# Substitutions in a minibinder against a Bet v I/Major latex protein

A histidine on one of the target's helices stood among leucines and charged side chains at the binding site. The target was a Bet v I/Major latex protein domain-containing protein from flowering plants, and the binder was a 76-residue design with two helices.

Target sequence: MHGHITQDNLVAVPAAAVWEAYSGLQLGKLVDKLLPDVIGRVEVVEGDGGVGTLVKLTFPPGSPGSGYMIEKFIKNDDVARVKETELVEGGYRDLGFDFYRIRLEIIEKDSESSIIRSSVEYEIDDKLAELASHVNTKPLEIMAETIGKHLSEKKTAQTQ

Starting binder: MRRSRRRSRSEEEEDEEDRREFRFLNKALEYLYQALLYAYVHGENGSPEFERLLDLHRKVNSELFRAIRKIMRRSQ

All structures and binding outcomes here were computed rather than measured. Each variant was compared with its parent, the best design up to that point.

## F22I/Q34D/I68W

With F22I/Q34D/I68W, predicted association was on par with the parent, which was kept. Binder Phe22 had packed against target Glu130, Leu131 and His134, whereas isoleucine reached only Leu131. Binder Trp68 added contacts with His134, Phe97 and the Leu95 backbone, and Asp34 formed a salt bridge with target Lys138. Gains and losses may have cancelled.

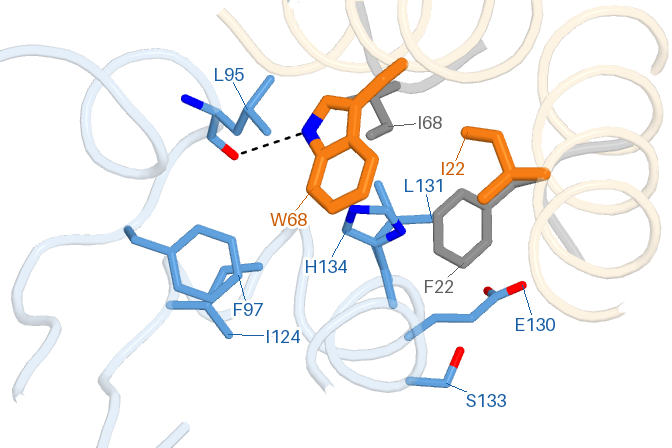
I68W and F22I near target Leu95, Leu131 and His134, with old side chains gray, new ones orange and target residues blue. In every panel, a dashed line is a polar contact in that particular model; some don't hold up in repeat predictions, and the text doesn't count them.

## F22L/Y33E/F50Y/F65Q

Once F22L/Y33E/F50Y/F65Q was introduced, the binder was predicted to bind far more loosely, and the parent stayed. The binder shifted, and its Leu22 missed target His134. Glu33 lost the tyrosine's packing on target Lys138 and Pro139, while Gln65 only grazed the Pro64, Gly65 and Leu95 patch that phenylalanine had covered. Removing three contacting rings probably cost too much nonpolar surface.

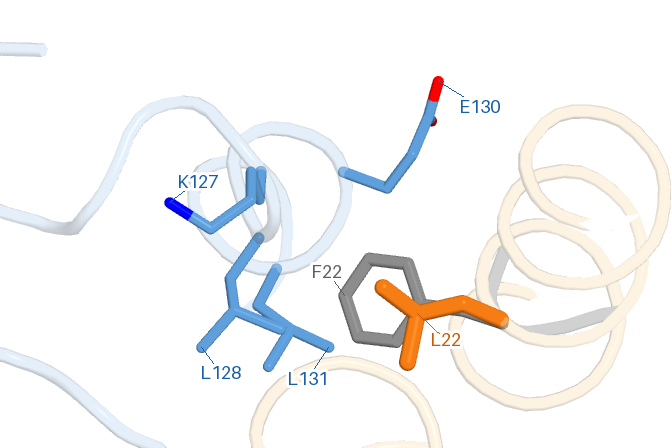
F22L near target Leu128 and Leu131, with the old binder laid onto the new pose.

## F22K/L64H/I68N/S75Y

The F22K/L64H/I68N/S75Y substitutions greatly reduced predicted affinity and were discarded. No reliable complex emerged. In the parent, binder Phe22, Leu64 and Ile68 had together covered target Leu95, Leu131 and His134, so polar replacements plausibly suited that surface poorly.

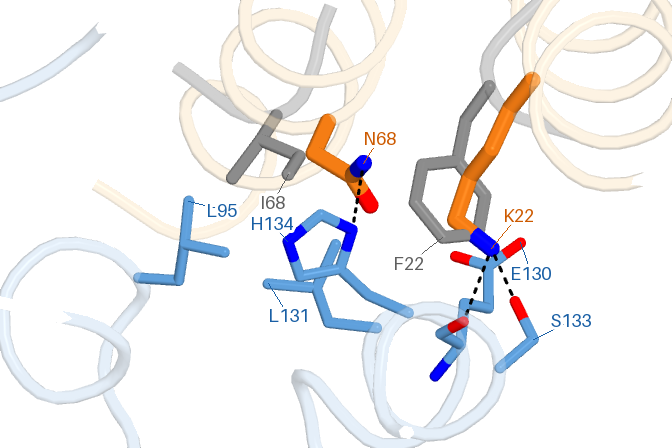
F22K and I68N near target Leu95, Leu131 and His134.

## N26S/Q34R/L64F/F65M

The N26S/Q34R/L64F/F65M change seemed to hurt predicted binding badly and was dropped. The binder could not be placed with confidence. Its Asn26 had hydrogen-bonded to target Ser133 and His134, which a shorter serine might not reach, but no single substitution could be blamed.

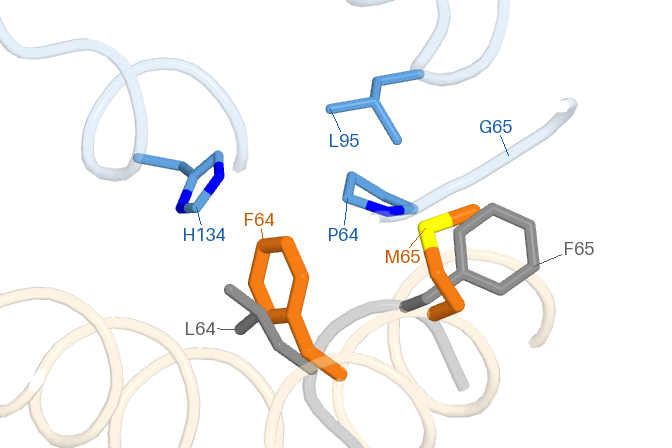
F65M and L64F near target Pro64, Leu95 and His134.

## N26I/N61T

I read N26I/N61T as a large loss for predicted binding, and the parent stood. Binder Ile26 packed on target Glu130 and Leu131, but its side chain could not make asparagine's hydrogen bonds. Thr61 preserved the contact with target Pro64, making position 26 the likelier cause.

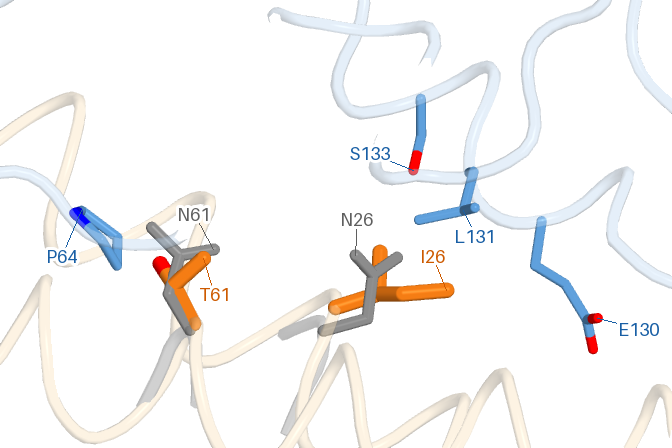
N26I and N61T near target Pro64, Leu131 and Ser133, with the old binder laid onto the new pose.

## R19D/H42Q/F65L

For the binder carrying R19D/H42Q/F65L, predicted association was strongly disfavored, so the parent remained. The model found no dependable pose. Aspartate reversed the charge of binder Arg19, which had paired with target Glu130, and leucine removed the ring beside target Pro64. Either could have mattered.

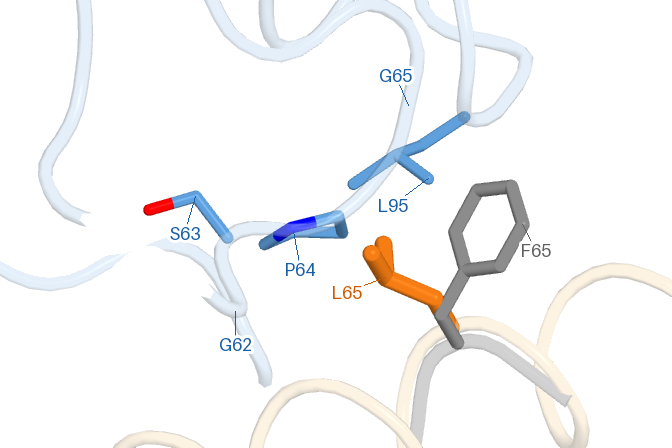
F65L near target Pro64, Gly65 and Leu95, with the variant laid onto the parent's pose.

## Y33Q/Y40F/M72V/S75A

With Y33Q/Y40F/M72V/S75A in place, the binder was expected to bind more tightly, and this variant became the parent. Binder residue 40 lost its hydroxyl and moved from target Leu35, Val38 and Ile142 to Thr146. Gln33 kept contact with target Lys138, as Val72 and Ala75 did with Leu128. The contacts did not explain the gain, although alanine generally favors a helix more than serine does.

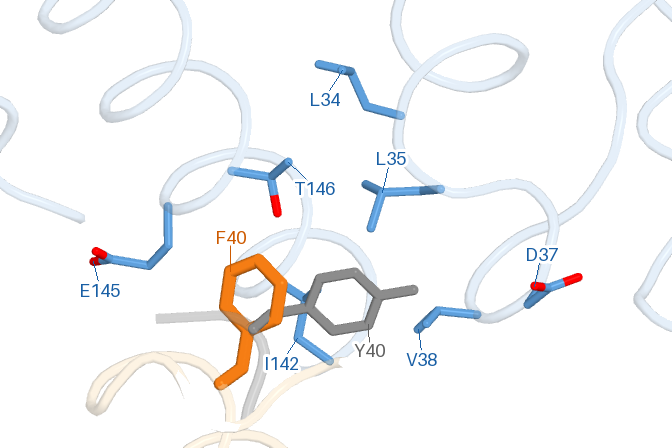
Y40F near target Leu35, Val38, Ile142 and Thr146.

## S4E/I68L

The S4E/I68L substitutions reduced predicted affinity and were not kept. Binder position 4 made no lasting target contact in either form. Leu68 still touched target Leu95 and Leu131 but lost the His134 contact that Ile68 made in this parent, suggesting that shape mattered even between isomers.

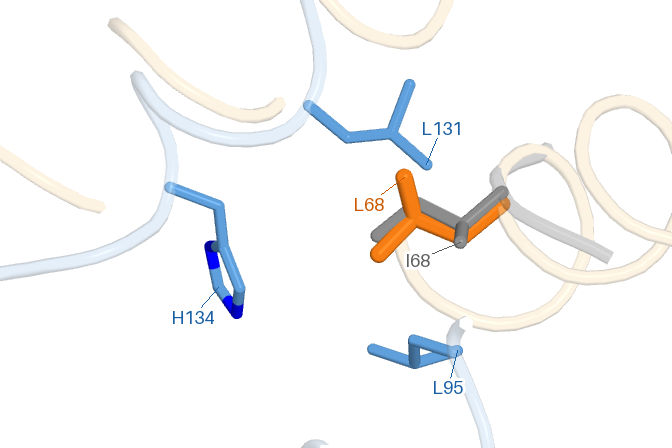
I68L near target Leu95, Leu131 and His134.

## R58L/I71P

The R58L/I71P change appeared very harmful to predicted binding and was set aside. Binder Arg58 had rested on target Gly62, and Ile71 on Leu131, but the variant had no trustworthy pose. Proline lacks a backbone amide hydrogen and may have disrupted the second helix.

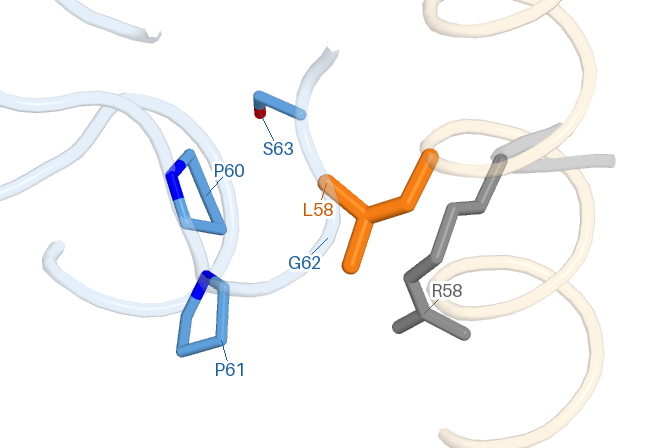
R58L near target Pro60, Pro61 and Gly62.

## E30D/E51R

As I see it, E30D/E51R was a gain for predicted binding, and it became the parent. Neither binder glutamate had held a steady target contact in the previous parent. Asp30 now formed a salt bridge with target Lys138, and Arg51 with target Asp37. Charge complementarity probably helped, though the two effects were not separated.

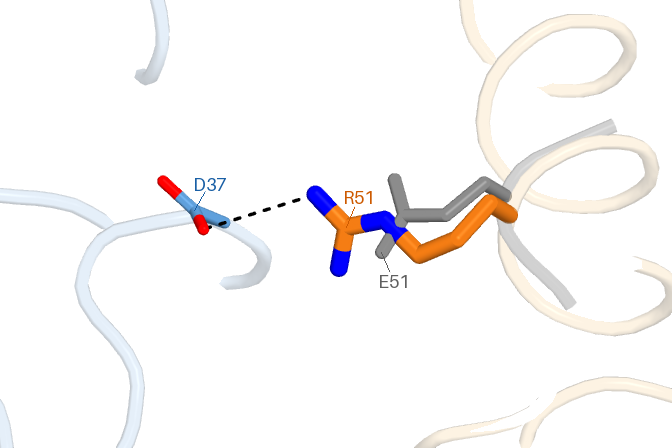
E51R beside target Asp37.

## L29F/R58F/F65Y

For L29F/R58F/F65Y, predicted association was favored over the parent, and all three were carried forward. Binder Phe29 packed against target His134, which leucine had only brushed. Phe58 lay on target Pro60, where arginine had met Gly62, and Tyr65 preserved the Pro64, Gly65 and Leu95 contacts. Aromatic faces pack well against histidine and proline rings, a plausible source of the gain.

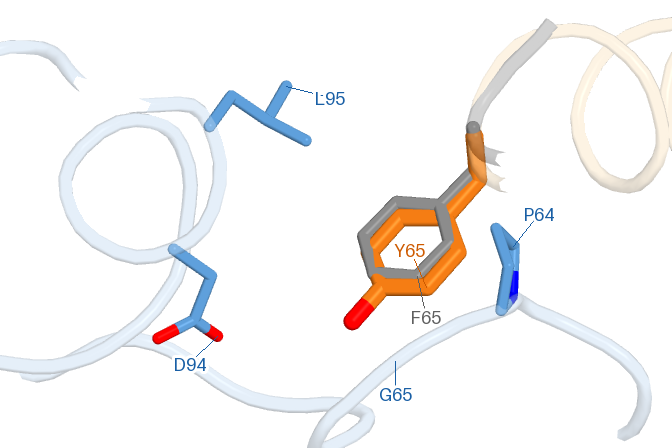
F65Y near target Pro64, Gly65 and Leu95.

## R19E/R23N/L37F/I71F

Once R19E/R23N/L37F/I71F was introduced, modelled binding became far looser, and the parent was retained. Both binder arginines lost their salt bridges to target Glu130, and Glu19 put a like charge beside it, which was probably costly. Binder Phe37 kept target Ile142 but lost Lys138 and Glu141. Broader packing by Phe71 did not rescue the variant.

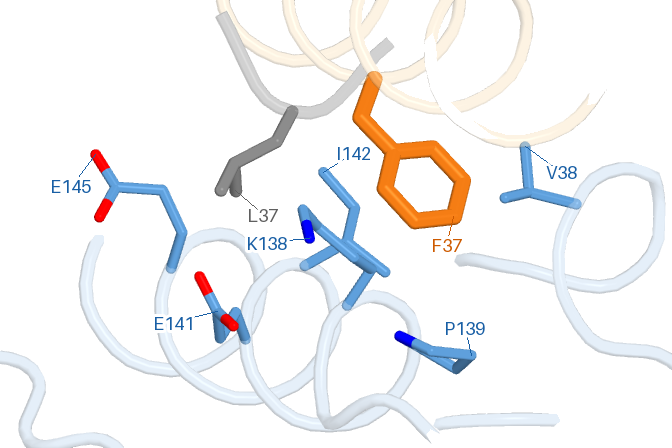
L37F near target Lys138, Glu141 and Ile142.

## F22L/N26K/F40M/I71W

The F22L/N26K/F40M/I71W substitutions sharply lowered predicted affinity and were rejected. No credible pose remained. They removed two of the binder's partners for target His134, along with the Phe40 ring, which in this parent lay against target Leu35, Val38 and Ile142. Both regions may have suffered.

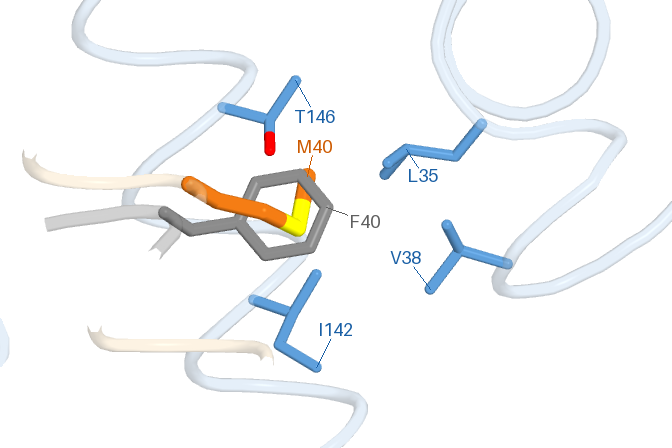
F40M near target Leu35, Val38 and Ile142.

## L36Y/I71Y

The L36Y/I71Y change seemed to hurt predicted binding, and the parent stayed. Binder position 36 remained marginal to the interface. Tyr71 kept target Leu131, added Leu128 and hydrogen-bonded to the Lys127 backbone, while binder Arg19 lost its own bond to that backbone. The new bond may merely have displaced an old one.

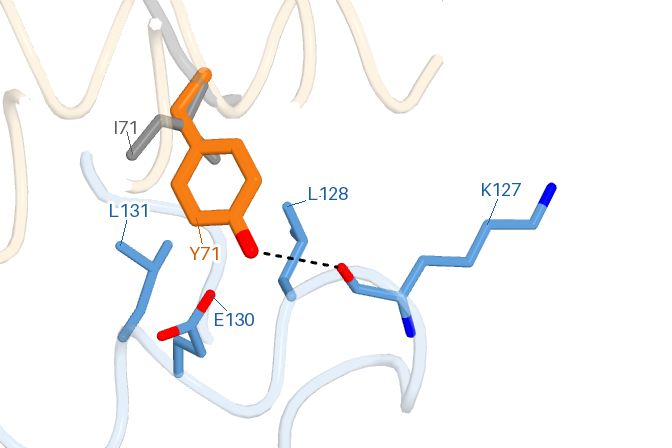
I71Y near target Lys127, Leu128 and Leu131.

## R19M/Q33M/F40Q/V72A

I count R19M/Q33M/F40Q/V72A as a loss for predicted binding, and it was not adopted. Binder Met19 gave up the salt bridge to target Glu130, and Met33 the hydrogen bond to target Asn136. Gln40 lost target Val38 and placed a polar amide against Leu35 and Ile142, while Ala72 no longer packed on Gly96. Several modest losses may have added up.

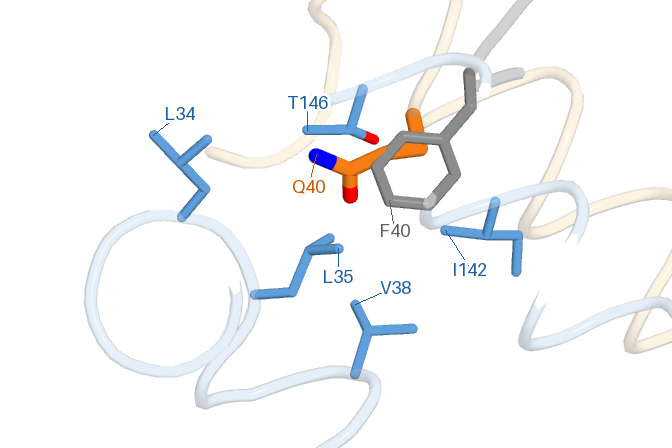
F40Q near target Leu35, Val38 and Ile142.

## R19Y/S62A

For the binder carrying R19Y/S62A, predicted association about matched the parent, which was kept. Binder Tyr19 packed on target Glu130 without arginine's salt bridge or its bond to the Lys127 backbone, and position 62 stayed peripheral. That salt bridge therefore appeared dispensable, at least in this combination.

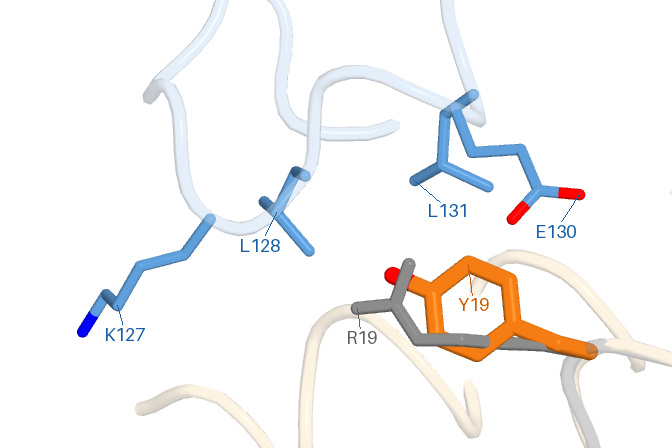
R19Y near target Lys127 and Glu130.

## F22L/F40L

With F22L/F40L in place, the binder was predicted to bind far more loosely, and the parent stood. Binder Leu22 kept target Glu130 but lost Leu131 and His134. Leu40 kept target Ile142 but lost Leu35, Val38 and the backbone hydrogen bond to Lys149. Hydrophobicity alone was apparently insufficient, since the smaller leucines spanned less of each patch.

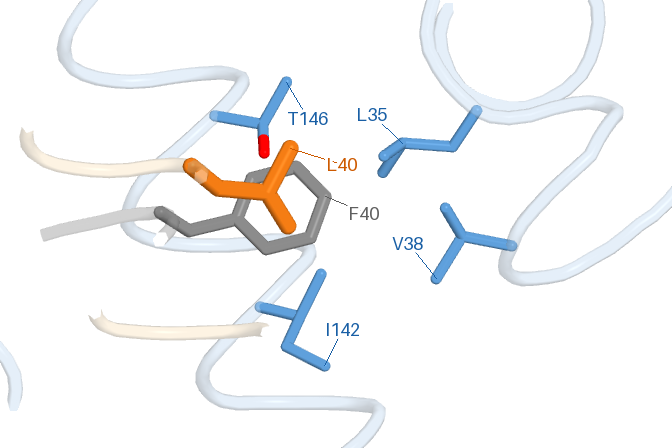
F40L near target Leu35, Val38 and Ile142.

## The resulting design

The best design combined Y33Q/Y40F/M72V/S75A, E30D/E51R and L29F/R58F/F65Y. Its predicted binding was far better than that of the starting binder, and its modelled interface was confident.

Final binder: MRRSRRRSRSEEEEDEEDRREFRFLNKAFDYLQQALLYAFVHGENGSPEFRRLLDLHFKVNSELYRAIRKIVRRAQ

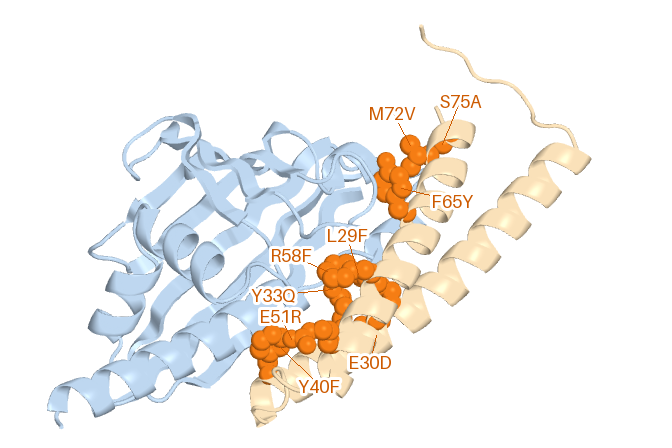
The final complex, with the target pale blue, the binder pale orange and side chains that differ from the start as orange spheres.

## What the predictions favored

Around target His134 and Leu131, the predictions favored nonpolar cover from binder Phe22, Phe29, Leu64, Ile68 and Ile71, with Asn26 supplying hydrogen bonds to Ser133 and His134. Every variant that replaced Asn26 or Ile71 fared worse. Loss of Phe22 was tolerated only in the variant where Trp68 also reached His134.

Elsewhere, they favored aromatic binder residues: Phe40 against target Leu35, Val38 and Ile142, Phe58 against Pro60, and tyrosine or phenylalanine at 65 against Pro64, Gly65 and Leu95. Binder Arg19 and Arg23 complemented target Glu130, although position 19 also accepted tyrosine. Asp30 and Arg51 were favored together, but their salt bridges were not among the final model's contacts.

The predictions disfavored acids at binder position 19, nonaromatic side chains at 40 and 65, leucine at 22, and proline or bulky rings at 71. Because every variant carried several substitutions, these preferences remained inferences from combinations.